A site made of a β-strand and a neighbouring helix poses a mixed chemical problem. The strand offers backbone groups that need precisely aligned hydrogen-bond partners, while the side chains around it range from greasy to charged, and a binder has to accommodate them all with one fold. Here the site belongs to a nucleotide-binding universal stress protein of the UspA family from Helcobacillus, and the binder is a 64-residue minibinder.

Target sequence: MSIVVGYIPTAEGDAALGAALAWAESSGSSVVIANLQRGSSPDPRHATADQLESARARGTEAGLSVAVRTVQVPEDVSTSTGLIRLVEEEGADALTIGVRRNREFAPHLLGSTVQHILLDAPCDVLVA

Starting binder: PIINEGGGYPLIFKNKKNIPYIELSKKDFKLIGKEYLEDLLKELGFKMTIEEKDNEIIVYFYEQ

Structure prediction before any mutation:
């Protein structure tokens, strides 16, 4: 079966990837690295091809089957909706997401995205 | 699970038949702490209730 991880090249995204890889190793699952890109404009916060390949290599070096999916999400579609749709398309058994780990958490912006996922994802969700 | 400075405990959130919950061993519940879970869920916009079962704690969460 498969685990989708919502990946960004940050400490929280790398933690989410690590958690997904550990979960996949213990469960015998494959991993899908979800690289969601909202809108049409280049964004320097998006993962580069080299960063995505490094992320994939972490899993393949551990003996796991890992794929990368870059998905363009329309500007009027939320990131949470984009992740849920990908989980449904992949038929994934699990989703792993990272939560921003700063001292001031902004629940209205980050909380509503996470809340939507926790209420509506069709699978178990690991919050790393 | 690995926790960075200021990081949280990794948690698996479940939603079965539109009932969202976290399932924990009693050992893990003691390690995490009720107050930590309550604060985390509150930041996400949820209230929580707890059900103690034979070998586990079920933490139900729901919108305020």
């Amino acid at each position: 079966m498969s685990i989708v991880v919502g990946y960004i090249p940050t400490a929280e995204g790398d933690a989410a990837l690590g958690a997904a890889l550990a979960w996949a190793e213990s469960s015998g699952s494959s991993v899908v690295i979800a690289n969601l890109q909202r809108g049409s404009s280049p964004d320097p916060r998006h993962a580069t091809a080299d960063q995505l390949e490094s992320a994939r290599a972490r899993g393949t070096e551990a003996g796991l089957s890992v794929a990368v999916r870059t998905v363009q999400v329309p500007e009027d579609v939320s990131t949470s909706t984009g992740l849920i749709r990908l989980v449904e398309e992949e038929g994934a058994d699990a989703l792993t997401i990272g939560v921003r780990r700063n001292r001031e958490f902004a629940p209205h912006l980050l909380g509503s995205t996470v809340q939507h996922i926790l209420l509506d994802a069709p699978c178990d969700v690991l919050v790393a | 699970p690995i926790i960075n400075e200021g990081g949280g405990y990794p948690l698996i959130f479940k939603n079965k038949k539109n009932i969202p919950y976290i399932e924990l061993s009693k050992k893990d519940f003691k390690l995490i702490g009720k107050e930590y879970l309550e604060d985390l869920l509150k930041e996400l916009g949820f209230k929580m209730t707890i059900e103690e079962k034979d070998n586990e704690i079920i933490v139900y969460f729901y919108e305020q």

All structures and binding effects described here, however plausible, are computed rather than measured.

In the starting model, the binder's second strand pairs with a target strand, with backbone hydrogen bonds from binder Leu11 to target Val127 and from binder Phe13 to target Val125. Binder Leu44, Phe46 and Phe61 lie against the target helix that carries Val114, Gln115, Leu118 and Leu119. Each mutation below is made in the binder, on the best design so far, and is judged against that design.

## Ile12Leu

Binding after Ile12Leu, in the second strand, is predicted to be weaker, so isoleucine stays. Ile12 rests against target Trp23, Asp124 and Leu126, whereas leucine misses Asp124. Binder Phe13 and Lys14 gain some packing, but binder Asn15 and Pro20 both let go of target Leu119. Isoleucine branches at its β-carbon and favors strands, which may help hold this segment in place.

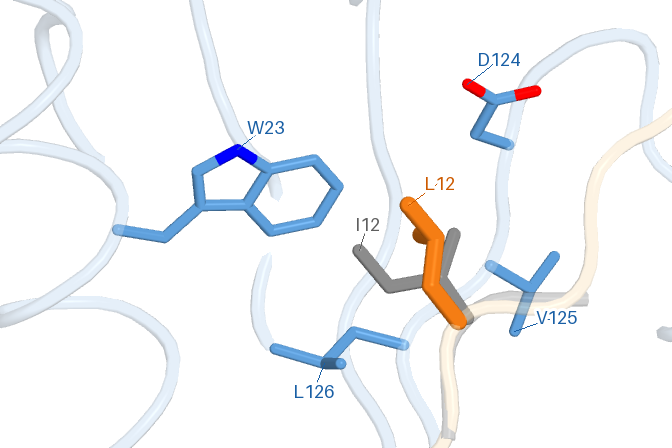
Ile12Leu, with the old side chain gray, the new one orange, and target Trp23, Asp124, Val125 and Leu126 blue. In every panel, a dashed line is a polar contact in that particular model; a bond that most other predictions lack is treated as absent in the text.

## Phe61Met

Phe61Met, in the fifth strand, gives a predicted gain in affinity and is carried forward. Phenylalanine touches target Leu118, while methionine has no lasting target contact. However, binder Asn15 gains a hydrogen bond to the backbone of that same leucine. A slimmer, more flexible side chain may let its neighbours settle more closely against the target.

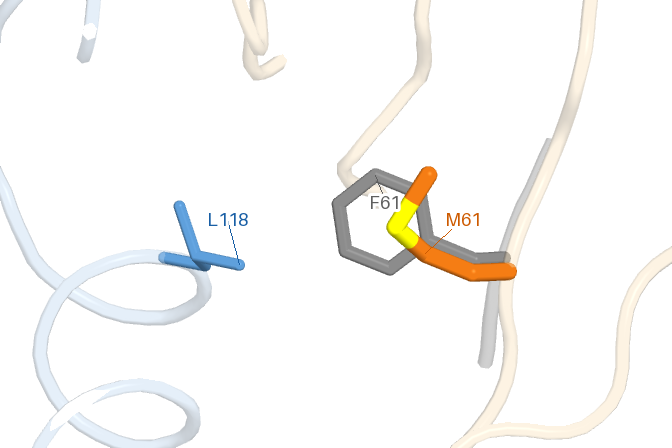
Phe61Met, shown with target Leu118.

## Asp39Phe

As a result of Asp39Phe, in the second helix, much affinity is expected to be lost, and the mutant is dropped. Neither side chain holds a contact with the target, yet the backbone hydrogen bond from binder Gly45 to target Gln115 disappears. Replacing a charge with a bulky ring may disturb the helix and the loop after it.

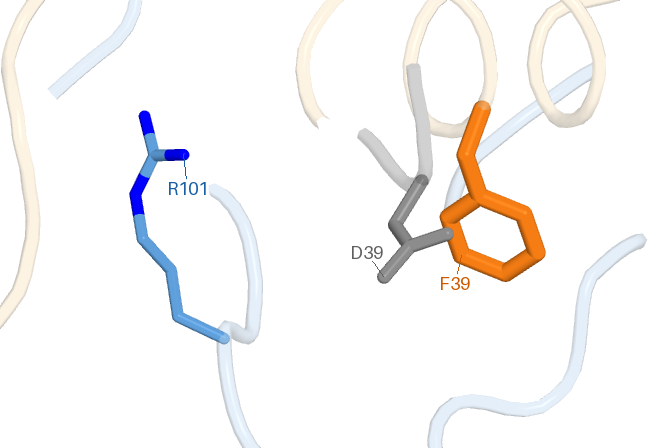
Asp39Phe, shown with target Arg101.

## Pro10Asp

With Pro10Asp, early in the second strand, predicted affinity goes up, and the mutation joins Phe61Met. Proline only grazes target Leu126, Val127 and Ala128, while aspartate settles against Ala128. Proline restricts the backbone and lacks an amide hydrogen, so removing it plausibly eases strand pairing, though aspartate's own chemistry may also matter.

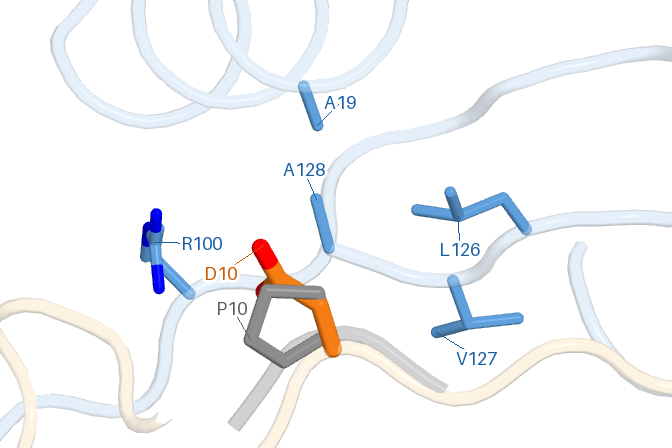
Pro10Asp, shown with target Ala19, Arg100, Leu126, Val127 and Ala128.

## Glu5Ile

Binding after Glu5Ile, in a loop near the binder's N-terminus, is predicted to be far weaker, so glutamate stays. Neither residue keeps in touch with the target, and the contacts do not explain the loss.

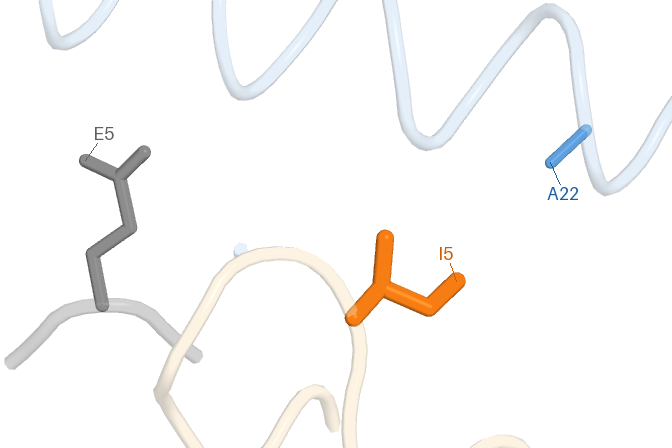
Glu5Ile, with the old binder laid onto the new pose and target Ala22 drawn.

## Phe46Tyr

Phe46Tyr, in the fourth strand, brings a predicted loss of affinity and is set aside. Phenylalanine lies across target Gln115, Leu118 and Leu119. Tyrosine keeps only Gln115, and binder Glu63 also parts from target Leu119. A hydroxyl is costly to bury without a hydrogen-bond partner, which may draw the ring away from the leucines.

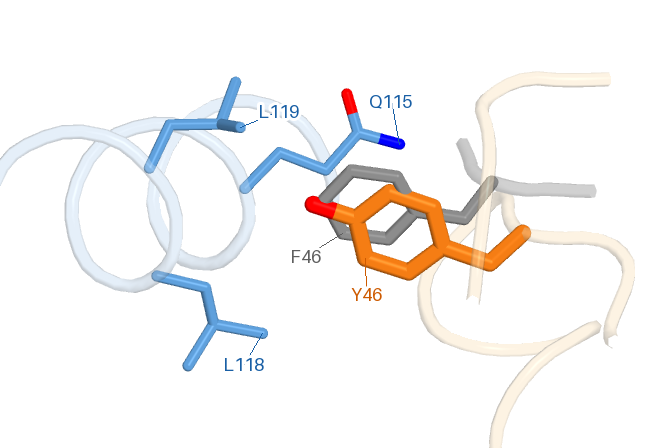
Phe46Tyr, shown with target Gln115, Leu118 and Leu119.

## Gly6Lys

As a result of Gly6Lys, in the N-terminal loop, affinity is expected to fall, and glycine is retained. Glycine brushes target Arg101, whereas lysine finds no stable contact. A positive charge may be unwelcome near arginine, or the loop may need glycine's flexibility.

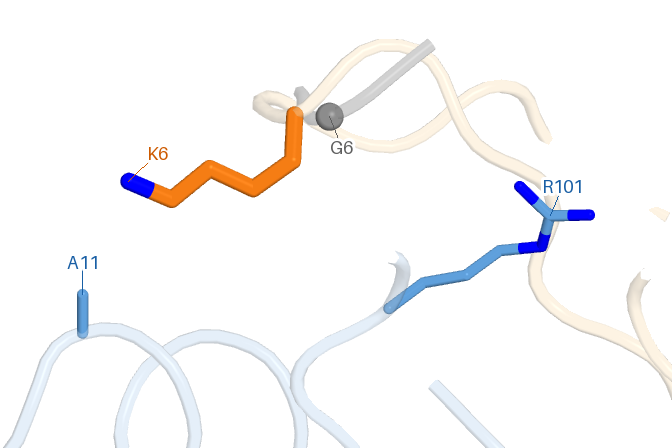
Gly6Lys, shown with target Ala11 and Arg101.

## Leu44Phe

With Leu44Phe, in the second helix, computed affinity goes up, making this the best design so far. Leucine reaches only target Val114. Phenylalanine keeps that contact and extends to target Val99, Leu118 and Val127, while its backbone makes a hydrogen bond to target Gln115, as in the starting model. The larger ring appears to fill a hydrophobic space between the target's helix, strand and loop.

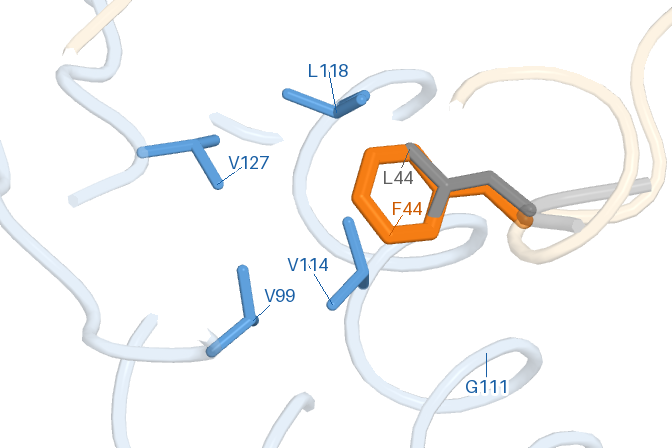
Leu44Phe, shown with target Val99, Gly111, Val114, Leu118 and Val127.

## Leu11Phe

Binding after Leu11Phe, in the second strand, is predicted to be about the same, so leucine stays. Both residues pair with target Val127 through the backbone. That bond uses no side-chain atoms, which probably explains why the larger group makes little difference.

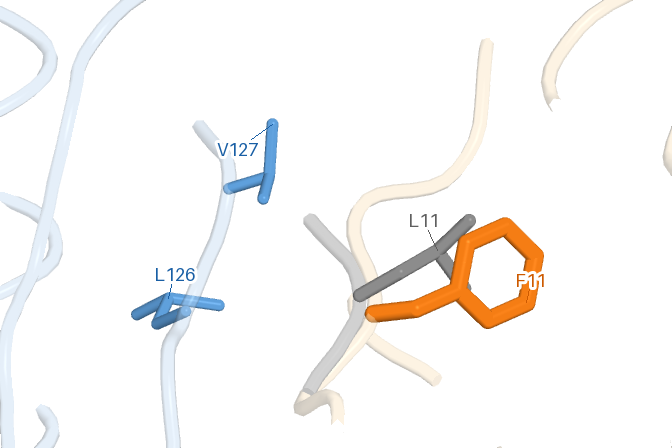
Leu11Phe, shown with target Leu126 and Val127.

## Phe46Asn

Phe46Asn produces a large predicted loss of affinity and is discarded. The fourth-strand ring's contacts with target Gln115, Leu118 and Leu119 all vanish, and the binder shifts on the target. Binder Phe44 picks up packing against target Leu110 and Gln115, but binder Gly45 loses its hydrogen bond to Gln115. Together with the tyrosine mutant, this suggests that the patch suits a large, wholly nonpolar side chain.

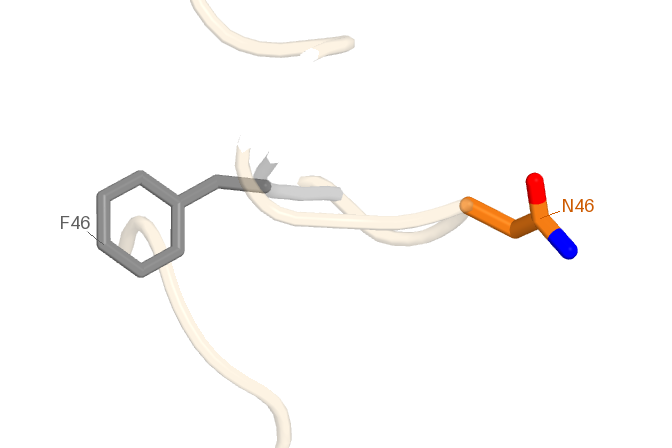
Phe46Asn, with the old binder laid onto the new pose and no target residue near enough to draw.

## Asn18Gly

As a result of Asn18Gly, in the loop after the second strand, predicted affinity is essentially neither gained nor lost, and asparagine stays. Both residues merely skim target Leu119, so the side chain seems to contribute little.

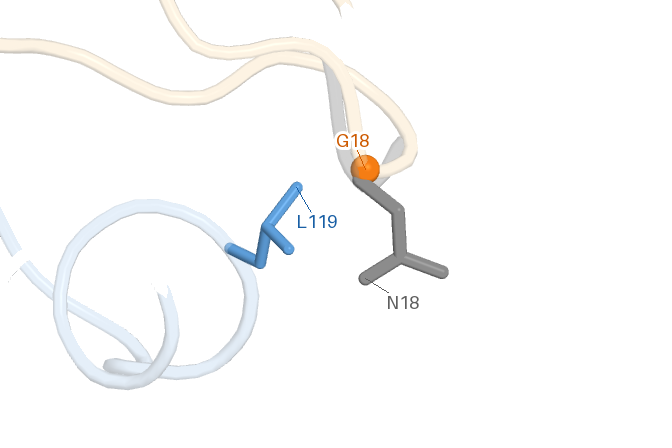
Asn18Gly, shown with target Leu119.

## Lys16Glu

With Lys16Glu, late in the second strand, modelled affinity stays roughly level, and the mutation is not kept. Neither residue engages the target steadily, which is consistent with even a charge reversal being tolerated.

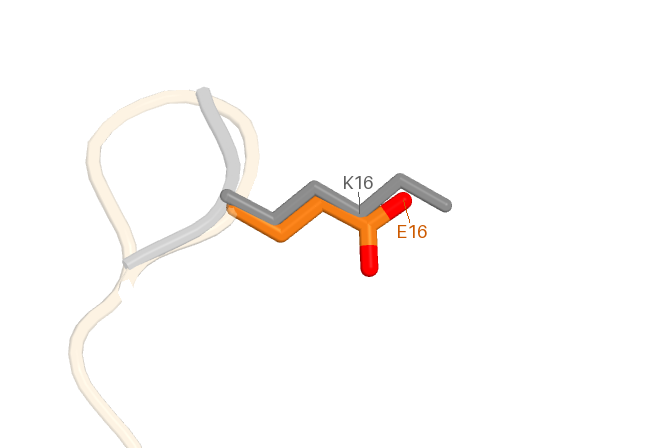
Lys16Glu, with no target residue close enough to show.

## Tyr9Gln

Binding after Tyr9Gln, early in the second strand, is predicted to be weaker, so tyrosine remains. Tyrosine lightly touches target Val127, and glutamine does the same with Val127 and Ala128, while binder Asp10 gains packing against target Leu126. These small changes do not account for the loss, though the ring might support the binder's own fold.

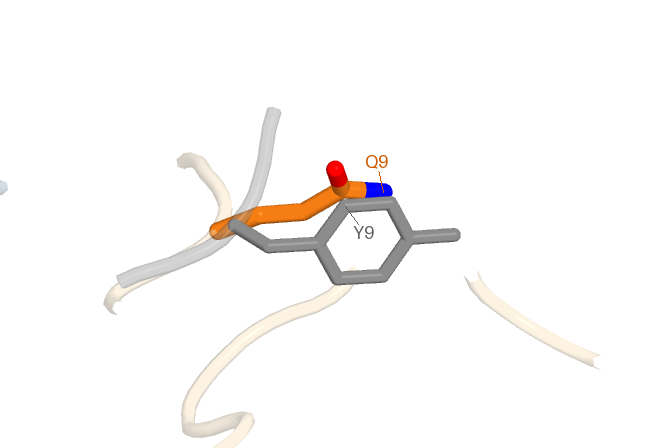
Tyr9Gln, with no target residue within drawing range.

## Lys14Ala

Lys14Ala, in the second strand, gives a large predicted loss of affinity and is rejected. Lysine forms a salt bridge with target Asp124, which alanine cannot make. The mutant cannot be placed reliably on the target, so its contacts are uncertain, but the charge pair probably helps anchor the paired strands.

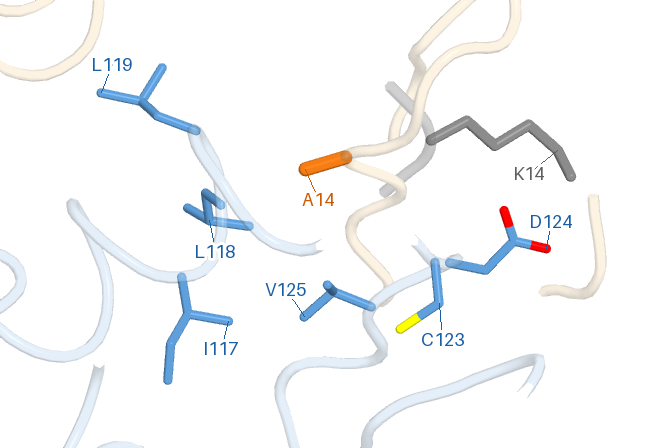
Lys14Ala, shown with target Ile117, Leu118, Leu119, Cys123, Asp124 and Val125.

## Asn15Trp

As a result of Asn15Trp, also in the second strand, affinity is expected to drop sharply, and asparagine is kept. Asn15 hydrogen-bonds to the backbone of target Leu118 and Leu119. Tryptophan instead bonds to the backbone of target Ala121, leans on Pro122 and Cys123, and bonds through its own backbone to Asp124. Binder Asp10 and Lys14 gain packing, while binder Ile12 loses target Asp124. The new contacts apparently cannot replace a small amide fitted to the end of the target helix.

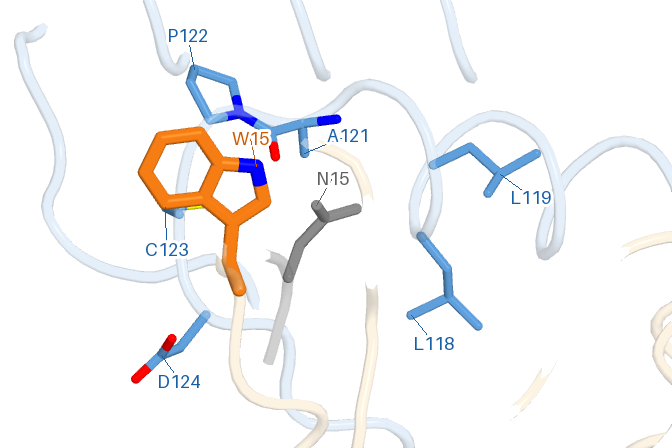
Asn15Trp, shown with target Leu118, Leu119, Ala121, Pro122, Cys123 and Asp124.

## Asn15Asp

With Asn15Asp, predicted affinity goes down steeply, and this mutant is also dropped. Its placement on the target is too uncertain to assign contacts. Aspartate matches asparagine in size, but its side chain cannot donate hydrogen bonds to the backbone carbonyls of target Leu118 and Leu119. Since tryptophan has a donor and also fares badly, the position seems to need both a donor and a compact shape.

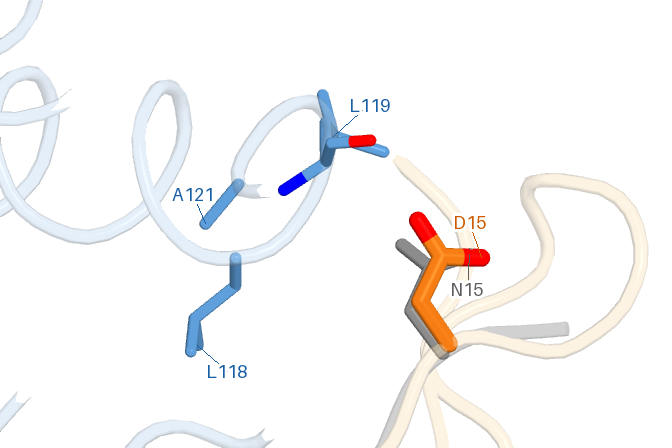
Asn15Asp, laid onto the earlier design's pose, with target Leu118, Leu119 and Ala121.

## Asp10Ile

Binding after Asp10Ile is predicted to be weaker, so aspartate stays. Isoleucine keeps the second strand's contact with target Ala128 and adds target Ala19, to no benefit. Aspartate outperforms both proline and isoleucine, which suggests that polarity or charge matters here. Attraction to nearby target Arg100 is possible, although no salt bridge appears.

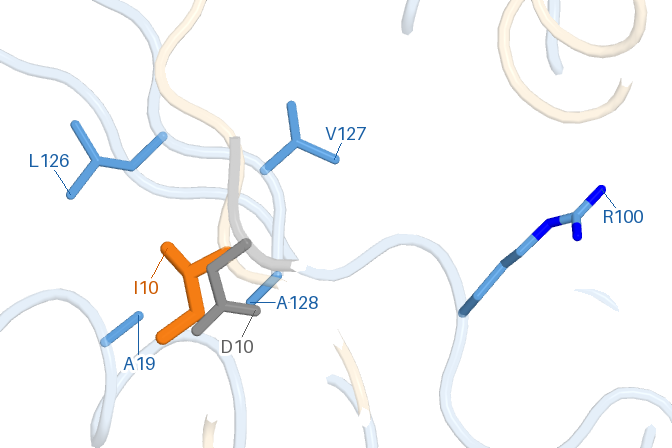
Asp10Ile, shown with target Ala19, Arg100, Leu126, Val127 and Ala128.

## What this target wants

The best design overall is Pro10Asp/Leu44Phe/Phe61Met. It is predicted to bind far better than the start, and its interface is modelled with confidence.

Final binder: PIINEGGGYDLIFKNKKNIPYIELSKKDFKLIGKEYLEDLLKEFGFKMTIEEKDNEIIVYMYEQ

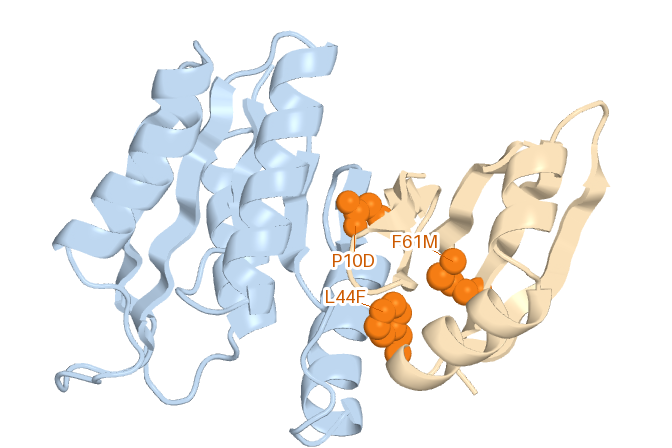
The final complex, with the target pale blue, the binder pale orange and the Pro10Asp/Leu44Phe/Phe61Met side chains as orange spheres.

The predictions favor a binder strand that pairs with target Val127 and Val125 through positions 11 and 13. Along that strand, they favor aspartate at 10, isoleucine at 12 against target Trp23 and Leu126, a positive lysine at 14 opposite target Asp124, and a compact hydrogen-bond donor, asparagine, at 15. Beside the strand they favor nonpolar rings, with binder Phe44 reaching between target Val99, Val114, Leu118 and Val127, and binder Phe46 covering target Leu118 and Leu119. At binder position 61, flexible methionine is preferred to phenylalanine.

In the binder, the predictions argue against polar groups at 46, removing the lysine at 14, and bulk or negative charge at 15. The substitutions tried at 11, 16 and 18 make little difference, but those at Glu5, Gly6, Tyr9 and Asp39 all lower predicted affinity, so a residue with little target contact is not necessarily free to change.